# Designing a nanobody against KhpA, one substitution at a time

The target is the bacterial RNA-binding protein KhpA: MTDPVTVDSPGRAFLQYVLEAIVEDHDVLFVEASTDDLGVLLTVRVSARDMGKLIGKGGQTVRALRTLIRVIGGNVHQRVNLKILEPE

The starting binder is a nanobody of 117 residues: QWQLVESGGGLVQAGGSLRLSCTASGFTLSINLMGWYRQTAGNEREWVAFIFSSGRTEYADSVKGRFTISRDNAKNTVYLQMNSLKPEDTAVYYCAAYNFETDIFSWGQGTPVTVSS

Predicted complex (target, then binder):
């Protein structure tokens, strides 16, 4: 049993799935959702060595992820934003 | 207004050394993720090294032990010291900056490096 999921924030599971496919350090991968009156914030941490994979060439990967989570949020009428944390 | 200018590229013999510089203008370098990417002919750009705002550094496996990234906050400049160069290191090297708060990513124009055997 990986986690007890009853209601998940829009885009969180999608982002988790994609990042697990991209990163080498799965132990450090962290995706958390928080919600306020402005919308949903998906916060991501990856290992320092995986940061380049998350960002991508010229920012292409992170920009694509933002576009897709925005579409997912729009389907449920919520604003969904992505925040990337510096590695610990 | 946010600009990155690379310099220091050139032709060098295998086994030699080269130091690349990247000067930032329009923003403070030390509060960003700074790094280097490179692009070989016919291939996609690949990550080489990062220096984080904390000063922590990370390197691609292919350059570990040979390349060192550093910064000089007073000059708003990041460096890539490249030692023990191999022909496989031949590429156009790009300085990059990423701001974690604004999510803005920027590239420089690139500086070509050729390592002859």
């Amino acid at each position: 049993m990986t986690d007890p999921v009853t209601v998940d924030s829009p885009g969180r599971a999608f982002l988790q799935y994609v990042l697990e496919a991209i990163v080498e350090d799965h132990d450090v991968l962290f995706v958390e959702a928080s919600t306020d009156d402005l919308g949903v914030l998906l916060t991501v941490r990856v290992s320092a060595r995986d940061m380049g994979k998350l960002i991508g060439k010229g920012g292409q990967t992170v920009r694509a992820l933002r576009t897709l989570i925005r579409v997912i949020g729009g389907n449920v009428h919520q604003r969904v934003n992505l925040k990337i944390l510096e590695p610990e | 207004q946010w600009q990155l200018v690379e310099s220091g590229g050139g032709l060098v013999q295998a086994g030699g050394s080269l130091r690349l510089s990247c000067t930032a203008s329009g923003f403070t370098l030390s509060i960003n993720l700074m790094g280097w990417y490179r692009q070989t002919a016919g291939n996609e750009r690949e990550w080489v090294a990062f220096i984080f705002s904390s000063g922590r550094t990370e390197y691609a496996d292919s350059v570990k032990g040979r390349f060192t990234i550093s910064r000089d906050n007073a000059k708003n400049t990041v460096y890539l010291q490249m030692n023990s160069l191999k022909p496989e290191d031949t590429a156009v090297y790009y300085c990059a900056a990423y701001n974690f708060e604004t999510d803005i990513f920027s590239w420089g124009q690139g500086t070509p490096v050729t390592v002859s055997s």

Residues are numbered sequentially along each chain, not by an antibody convention. The site on KhpA includes the helical residues A48, R49, M51, G52, I55, V62, R63 and R66, the strand residues I84 and L85, a glycine-rich loop from G56 to G59, and the tail from E86 to E88. It mixes nonpolar surface with charges of both signs, and the nanobody meets it mainly through its CDR2 and CDR3 loops.

All structures and outcomes here are computed rather than measured, with each effect judged by comparing how the predicted interfaces score.

## Trial 1: F52R

What happens when a CDR2 phenylalanine becomes a positively charged arginine?

Result: F52R is predicted to bind worse than the starting design, which is retained. The binder's F52 rests against target A48, M51 and P87, whereas arginine lies against target E86. The pose shifts, bringing binder W47 and F50 onto target A48 and taking F50 off target G52. A flexible, charged side chain probably covers this nonpolar patch less well than a ring.

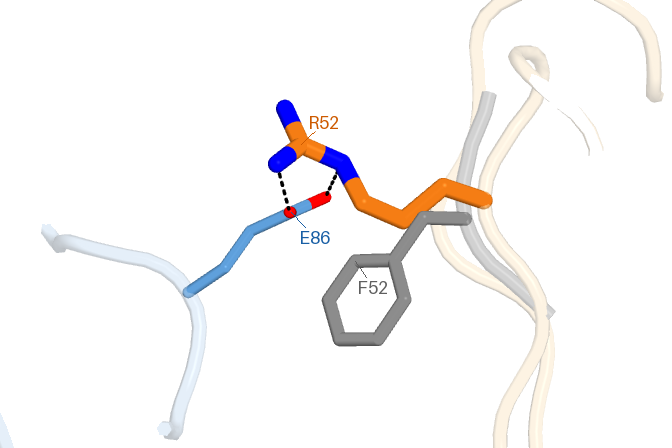
F52R near target E86, with the old binder laid onto the new pose, the old side chain in gray, the new one in orange and the target residue in blue. Only one of the repeated predictions is pictured each time, with dashes for its possible hydrogen bonds; the text goes by what most predictions agree on, which may be fewer bonds.

## Trial 2: S54G

Does it matter if this CDR2 serine loses its side chain?

Result: S54G leaves predicted binding about the same, so the starting design stays. Serine and glycine both only graze target E86, which suggests that there is little to lose here in this design.

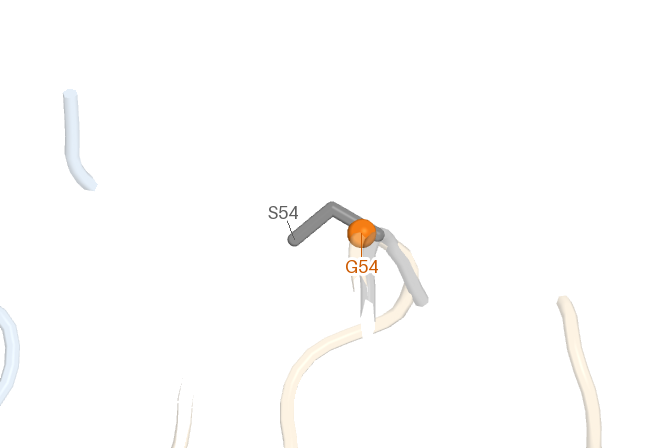
S54G, with no target residue close enough to be drawn.

## Trial 3: Y98F

What does removing the hydroxyl from a CDR3 tyrosine do?

Result: With Y98F, predicted binding is stronger, and this becomes the best design so far. The ring keeps its contact with target I55 and also reaches V62. Both are hydrophobic, so they may suit a ring with no polar group to bury. Elsewhere, binder D103 gains a backbone hydrogen bond to target R63. Binder D61 forms a salt bridge with target R49, although binder K64 brings a like charge near that same arginine.

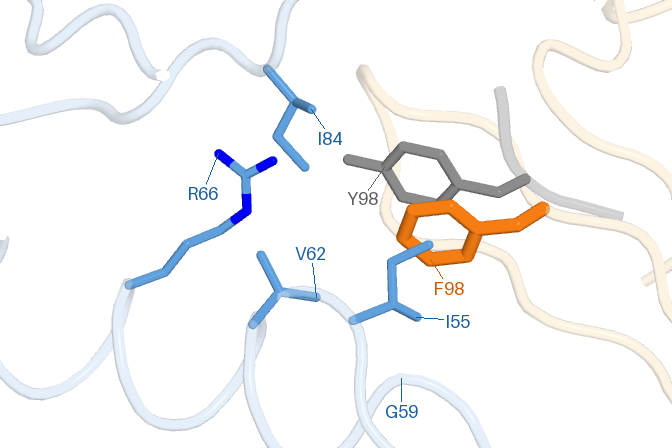
Y98F among target I55, G59, V62, R66 and I84.

## Trial 4: R56V

With Y98F in place, how does a short valine compare with a long arginine in CDR2?

Result: R56V is superior by the score and is carried forward. The arginine leans on target A48 and hydrogen-bonds to the backbone of E88, while valine only brushes target P87. These contacts do not explain the gain. One possibility is that holding a flexible, charged side chain in place costs more than its interactions return.

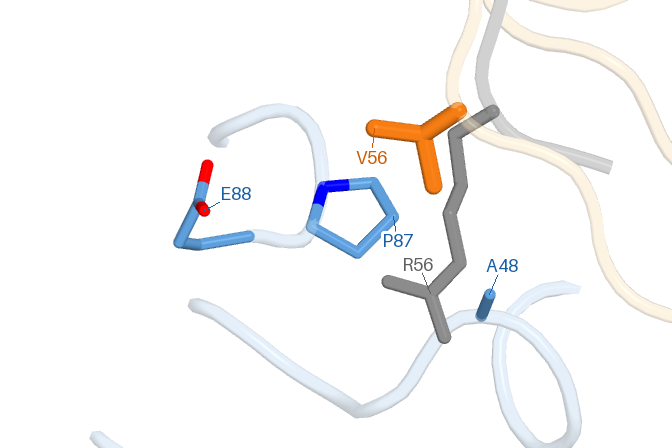
R56V beside target A48, P87 and E88.

## Trial 5: E58A

What if a CDR2 glutamate next to target R49 is trimmed to alanine?

Result: E58A is predicted to bind better, and it joins Y98F and R56V in the best design so far. Both side chains sit against target A48 and R49, and the glutamate makes no salt bridge there. Alanine may offer similar packing without the cost of drawing a carboxylate out of water.

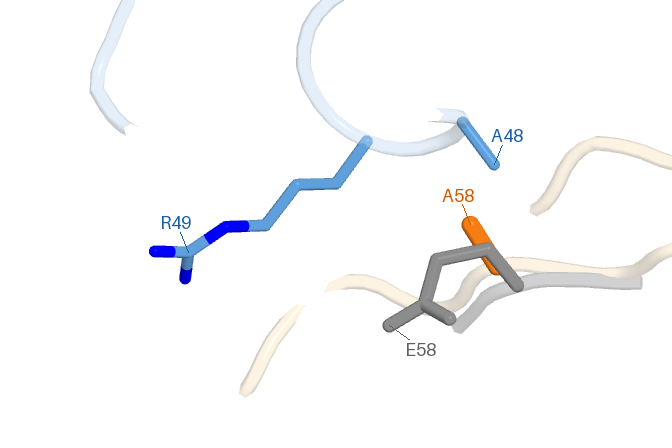
E58A next to target A48 and R49.

## Trial 6: F100V

How does the design respond when a CDR3 phenylalanine becomes valine?

Result: Predicted binding is weaker with V100, so F100V is set aside. The ring spans target M51, I84, L85 and E86. Of these, valine reaches only I84, though the backbone hydrogen bond to target R66 survives. Binder L33 also leaves target M51, and binder S54 loses its hydrogen bonds to target E86. New contacts from binder N32 and D103 apparently cannot make up for a side chain too short to span the patch.

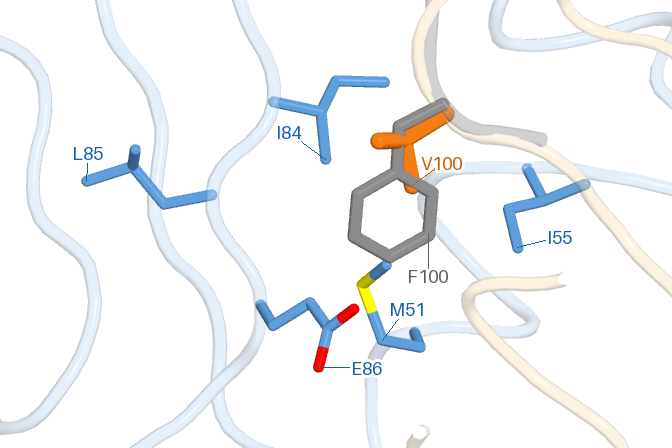
F100V with target M51, I55, I84, L85 and E86.

## Trial 7: A58D

How does aspartate, the shorter acid, fare at binder position 58?

Result: A58D is inferior by the score, and alanine stays. Aspartate keeps the packing against target A48 and R49 and adds a salt bridge to R49. That arginine also gains bonds with binder Y59 and D61, along with the nearby like charge of binder K64. The mostly attractive additions do not explain the loss. Since alanine outranks both acids, burying a negative charge here may cost more than a salt bridge repays.

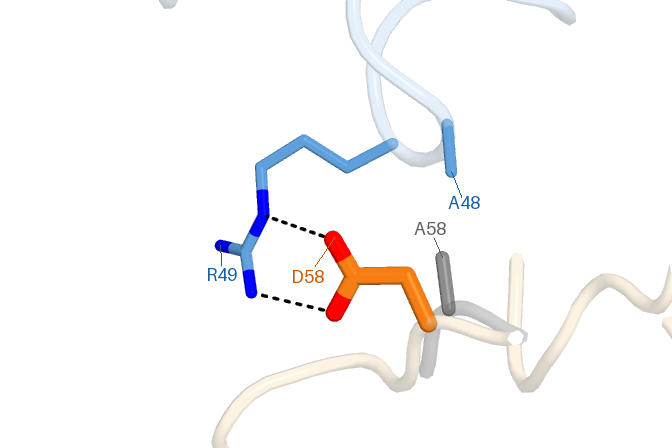
A58D next to target A48 and R49.

## Trial 8: F50R

What follows when arginine replaces the phenylalanine at position 50 of CDR2?

Result: F50R is predicted to bind about as well as the best design so far and is not adopted. The ring's packing against target M51 and G52 gives way to hydrogen bonds with the backbone of target A48 and R49. Binder Y59, D61 and K64 draw close to target R49, while binder L33 and F100 lose touch with target M51 and L85, respectively. The new polar bonds may roughly balance the lost packing.

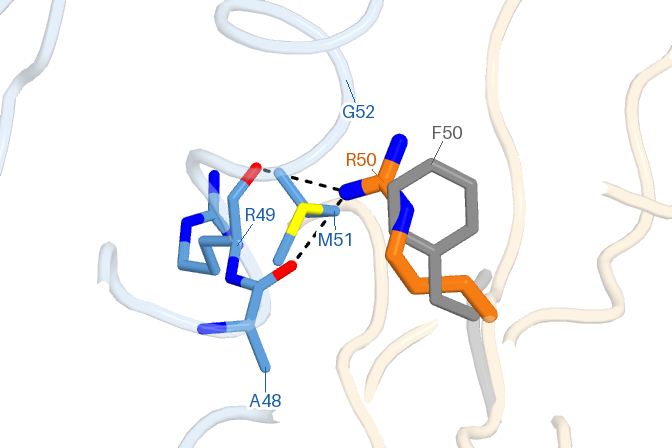
F50R with target A48, R49, M51 and G52.

## Trial 9: S54I

What does a branched, hydrophobic isoleucine do at binder position 54?

Result: S54I makes no clear difference to the score, so serine stays. In the best design so far, binder S54 hydrogen-bonds to target E86 through both backbone and side chain. Isoleucine keeps the backbone bond and rests against E86, while binder N32 gains a hydrogen bond to that glutamate and binder V56 settles on target P87. The serine hydroxyl appears replaceable.

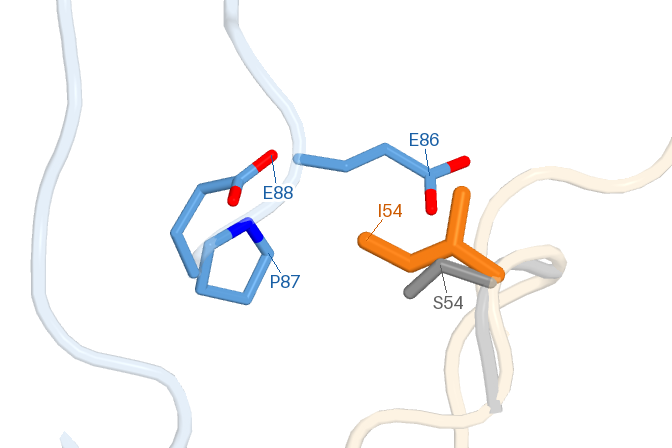
S54I beside target E86, P87 and E88.

## Trial 10: F100M

How does a long, flexible methionine compare with the ring at binder position 100?

Result: F100M is predicted to bind worse, and phenylalanine is kept. Methionine retains target M51, I84 and E86 and the backbone bond to R66, but misses L85. Binder L33 slips off target M51, while binder D103 gains contact with target V62. Taken with the valine result, this suggests that the patch prefers a broad, rigid ring to hydrophobicity alone.

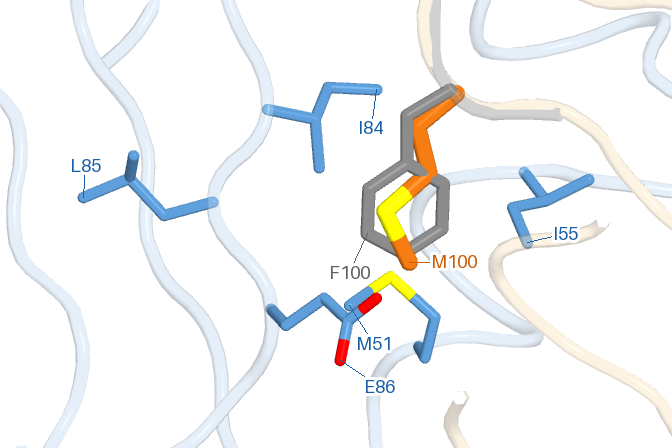
F100M with target M51, I55, I84, L85 and E86.

## Trial 11: N32L

What happens when a CDR1 asparagine at the edge of the interface becomes leucine?

Result: N32L gives weaker predicted binding and is dropped. Asparagine only just reaches target E86, and leucine has no lasting contact with the target. Binder L33 loses target M51, and binder F100 loses target L85. The effect may be indirect, through the seating of the loops, but the same losses accompany F50R without a penalty, so they are an incomplete explanation.

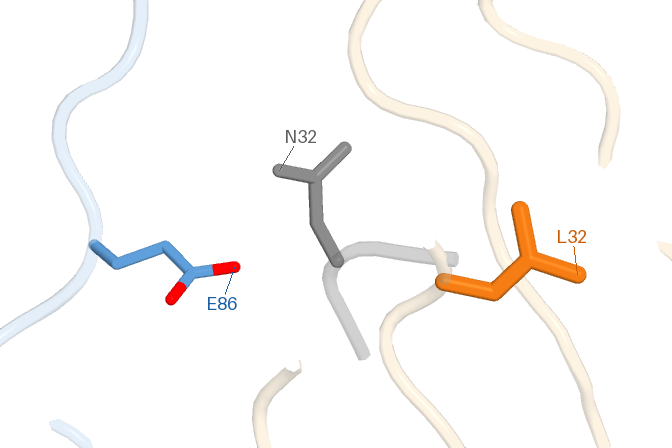
N32L near target E86.

## Trial 12: F50L

How does leucine, nonpolar but not aromatic, fare at binder position 50?

Result: By the score, F50L is inferior to the best design so far, which stands. Leucine gives up the ring's contacts with target M51 and G52 and merely skims A48, although binder N32 gains a hydrogen bond to target E86. Unlike arginine, leucine makes no bonds of its own to replace the packing, which may account for their different outcomes.

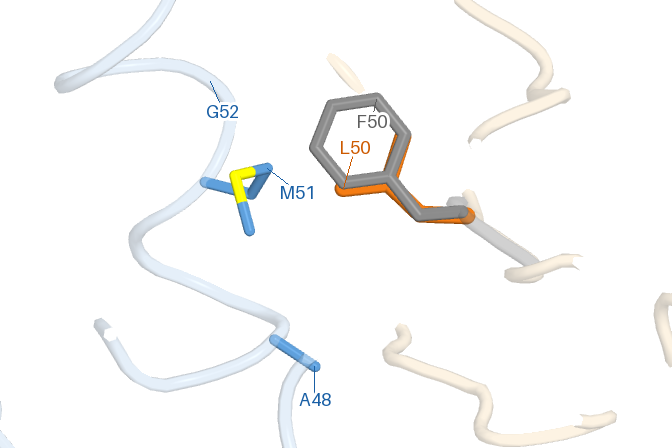
F50L with target A48, M51 and G52.

## Trial 13: F50P

And what does proline do at the same position?

Result: Predicted binding is weaker with F50P, so F50 remains. Proline loses target M51 and G52 and scarcely meets A48. Binder N32 gains a hydrogen bond to target E86, but binder L33 and W47 come away from target M51 and R49, respectively. Proline is probably too short, and its constrained backbone may also disturb its neighbours.

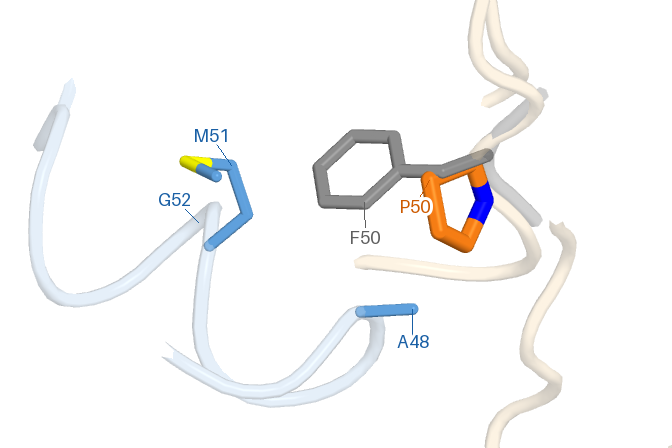
F50P with target A48, M51 and G52.

## Trial 14: S53H

What changes when the serine at position 53 of CDR2 grows into a histidine?

Result: S53H leaves predicted binding essentially level and is not carried forward. The serine's hydrogen bond to target E86 is replaced by a backbone hydrogen bond to the same residue, and binder L33 loses contact with target M51. Either way of holding the glutamate seems to serve.

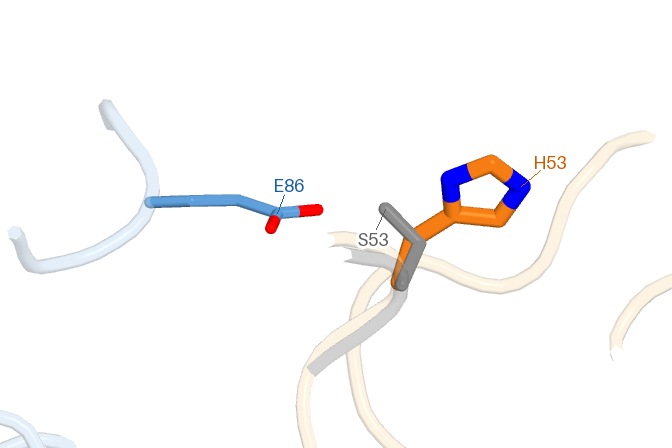
S53H beside target E86.

## Trial 15: S54K

What is the effect of placing a positively charged lysine near target E86?

Result: S54K scores about the same as the best design so far, which is retained. Lysine keeps the backbone hydrogen bond to target E86 and loses the serine's side-chain bond, without forming a salt bridge. Binder N32 and S53 add hydrogen bonds to that glutamate, and binder V56 meets target P87, perhaps offsetting the loss. Opposite charges do not necessarily pair just because they are neighbours.

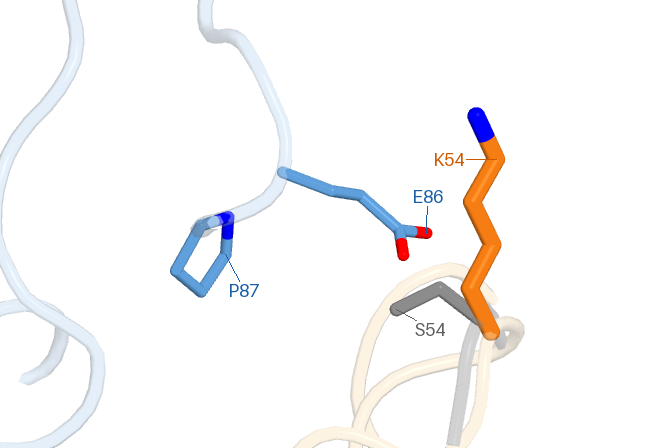
S54K beside target E86 and P87.

## Trial 16: F52W

How does a larger aromatic side chain fare at binder position 52?

Result: F52W is predicted to bind far worse and is rejected. Phenylalanine touches target A48, M51, E86 and P87, but tryptophan keeps only E86 and P87. Nearby, binder L33 loses target M51, binder F50 loses target G52, and binder S53 loses its hydrogen bond to target E86. Despite new packing by binder W47 and D103, the pattern suggests a ring too bulky to fit without unsettling its surroundings.

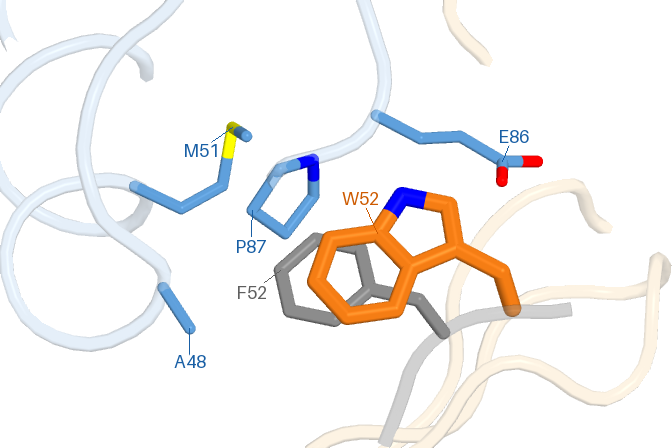
F52W with target A48, M51, E86 and P87.

## Trial 17: F105Y

What does adding a hydroxyl to the CDR3 ring at position 105 do?

Result: Predicted binding is about unchanged with F105Y, and phenylalanine stays. Both rings lie against target I55 and G58. The hydroxyl seems to be accommodated here, whereas at binder position 98 the predictions prefer the plain ring.

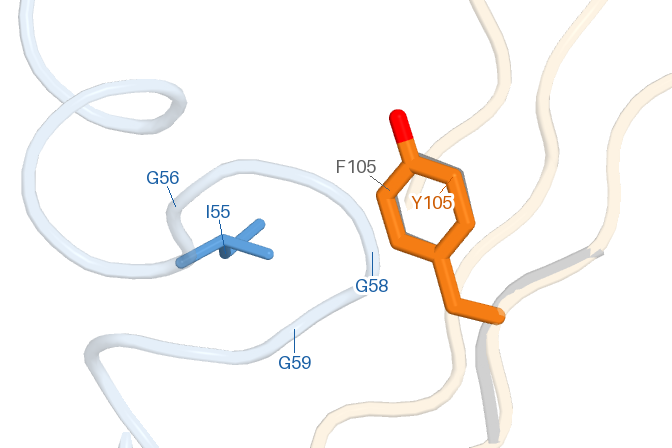
F105Y with target I55, G56, G58 and G59.

## Trial 18: F105R

What if arginine takes the place of that same ring?

Result: With F105R, predicted binding is far weaker, and the substitution is discarded. Arginine abandons target I55 and G58, hydrogen-bonds to the backbone of target G56 and K57, and lies along K57. Binder L33 and F100 also lose target M51 and L85, respectively. Since tyrosine is tolerated, the likely cause is the loss of a flat ring over this surface.

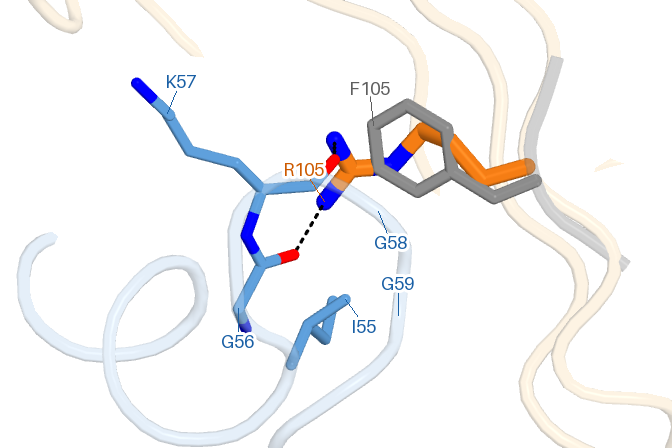
F105R with target I55, G56, K57, G58 and G59.

## Trial 19: S53Y

How does the design respond to tyrosine at binder position 53?

Result: S53Y is neither clearly superior nor inferior by the score, so serine is kept. As with histidine, a backbone hydrogen bond to target E86 replaces the serine's bond, and binder L33 leaves target M51. This position appears to have room for a ring but little use for one.

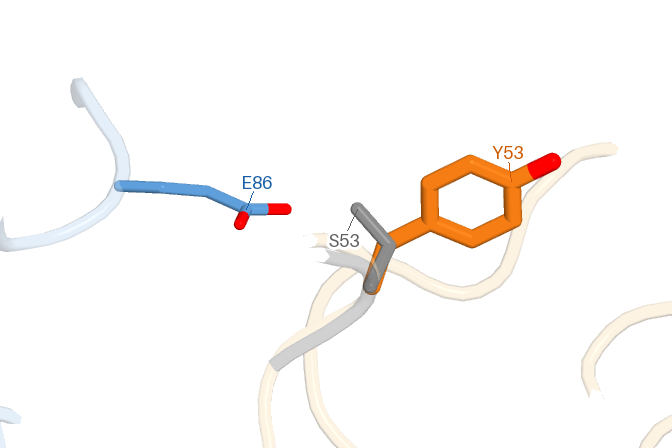
S53Y beside target E86.

## The best design and what KhpA wants from a binder

The best design overall carries Y98F, R56V and E58A: QWQLVESGGGLVQAGGSLRLSCTASGFTLSINLMGWYRQTAGNEREWVAFIFSSGVTAYADSVKGRFTISRDNAKNTVYLQMNSLKPEDTAVYYCAAFNFETDIFSWGQGTPVTVSS

It is predicted to bind far better than the starting design, and its interface is modelled with confidence.

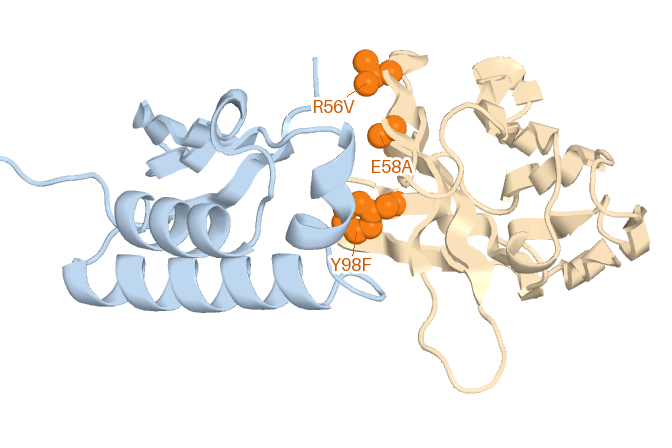
The whole final complex, with the target in pale blue, the binder in pale orange and the side chains that differ from the start as orange spheres.

The predictions favor well-fitted aromatic rings over the target's nonpolar surface. Binder F52 covers target A48, M51, E86 and P87, and binder F100 spans target M51 and I84 to E86. Phenylalanine is the best residue tried at both. Against target I55, binder position 98 prefers phenylalanine to tyrosine, while position 105 accepts either. Binder F50 covers target M51 and G52, and of its replacements only arginine, which bonds to the target backbone, keeps pace.

Around these rings, the predictions favor small, uncharged side chains at binder positions 56 and 58, namely valine and alanine. Binder positions 53 and 54 hydrogen-bond to target E86 and tolerate every replacement tried, while position 32 does better with asparagine than leucine. Binder D103 forms a salt bridge with target R66, and binder L33 and W47 rest on target M51 and R49, but no trial tests these directly.

The changes to avoid, by these predictions, are above all tryptophan at binder position 52 and arginine at 105. Also disfavored are arginine at 52, valine or methionine at 100, leucine or proline at 50, and an acid at 58, even one that pairs with target R49.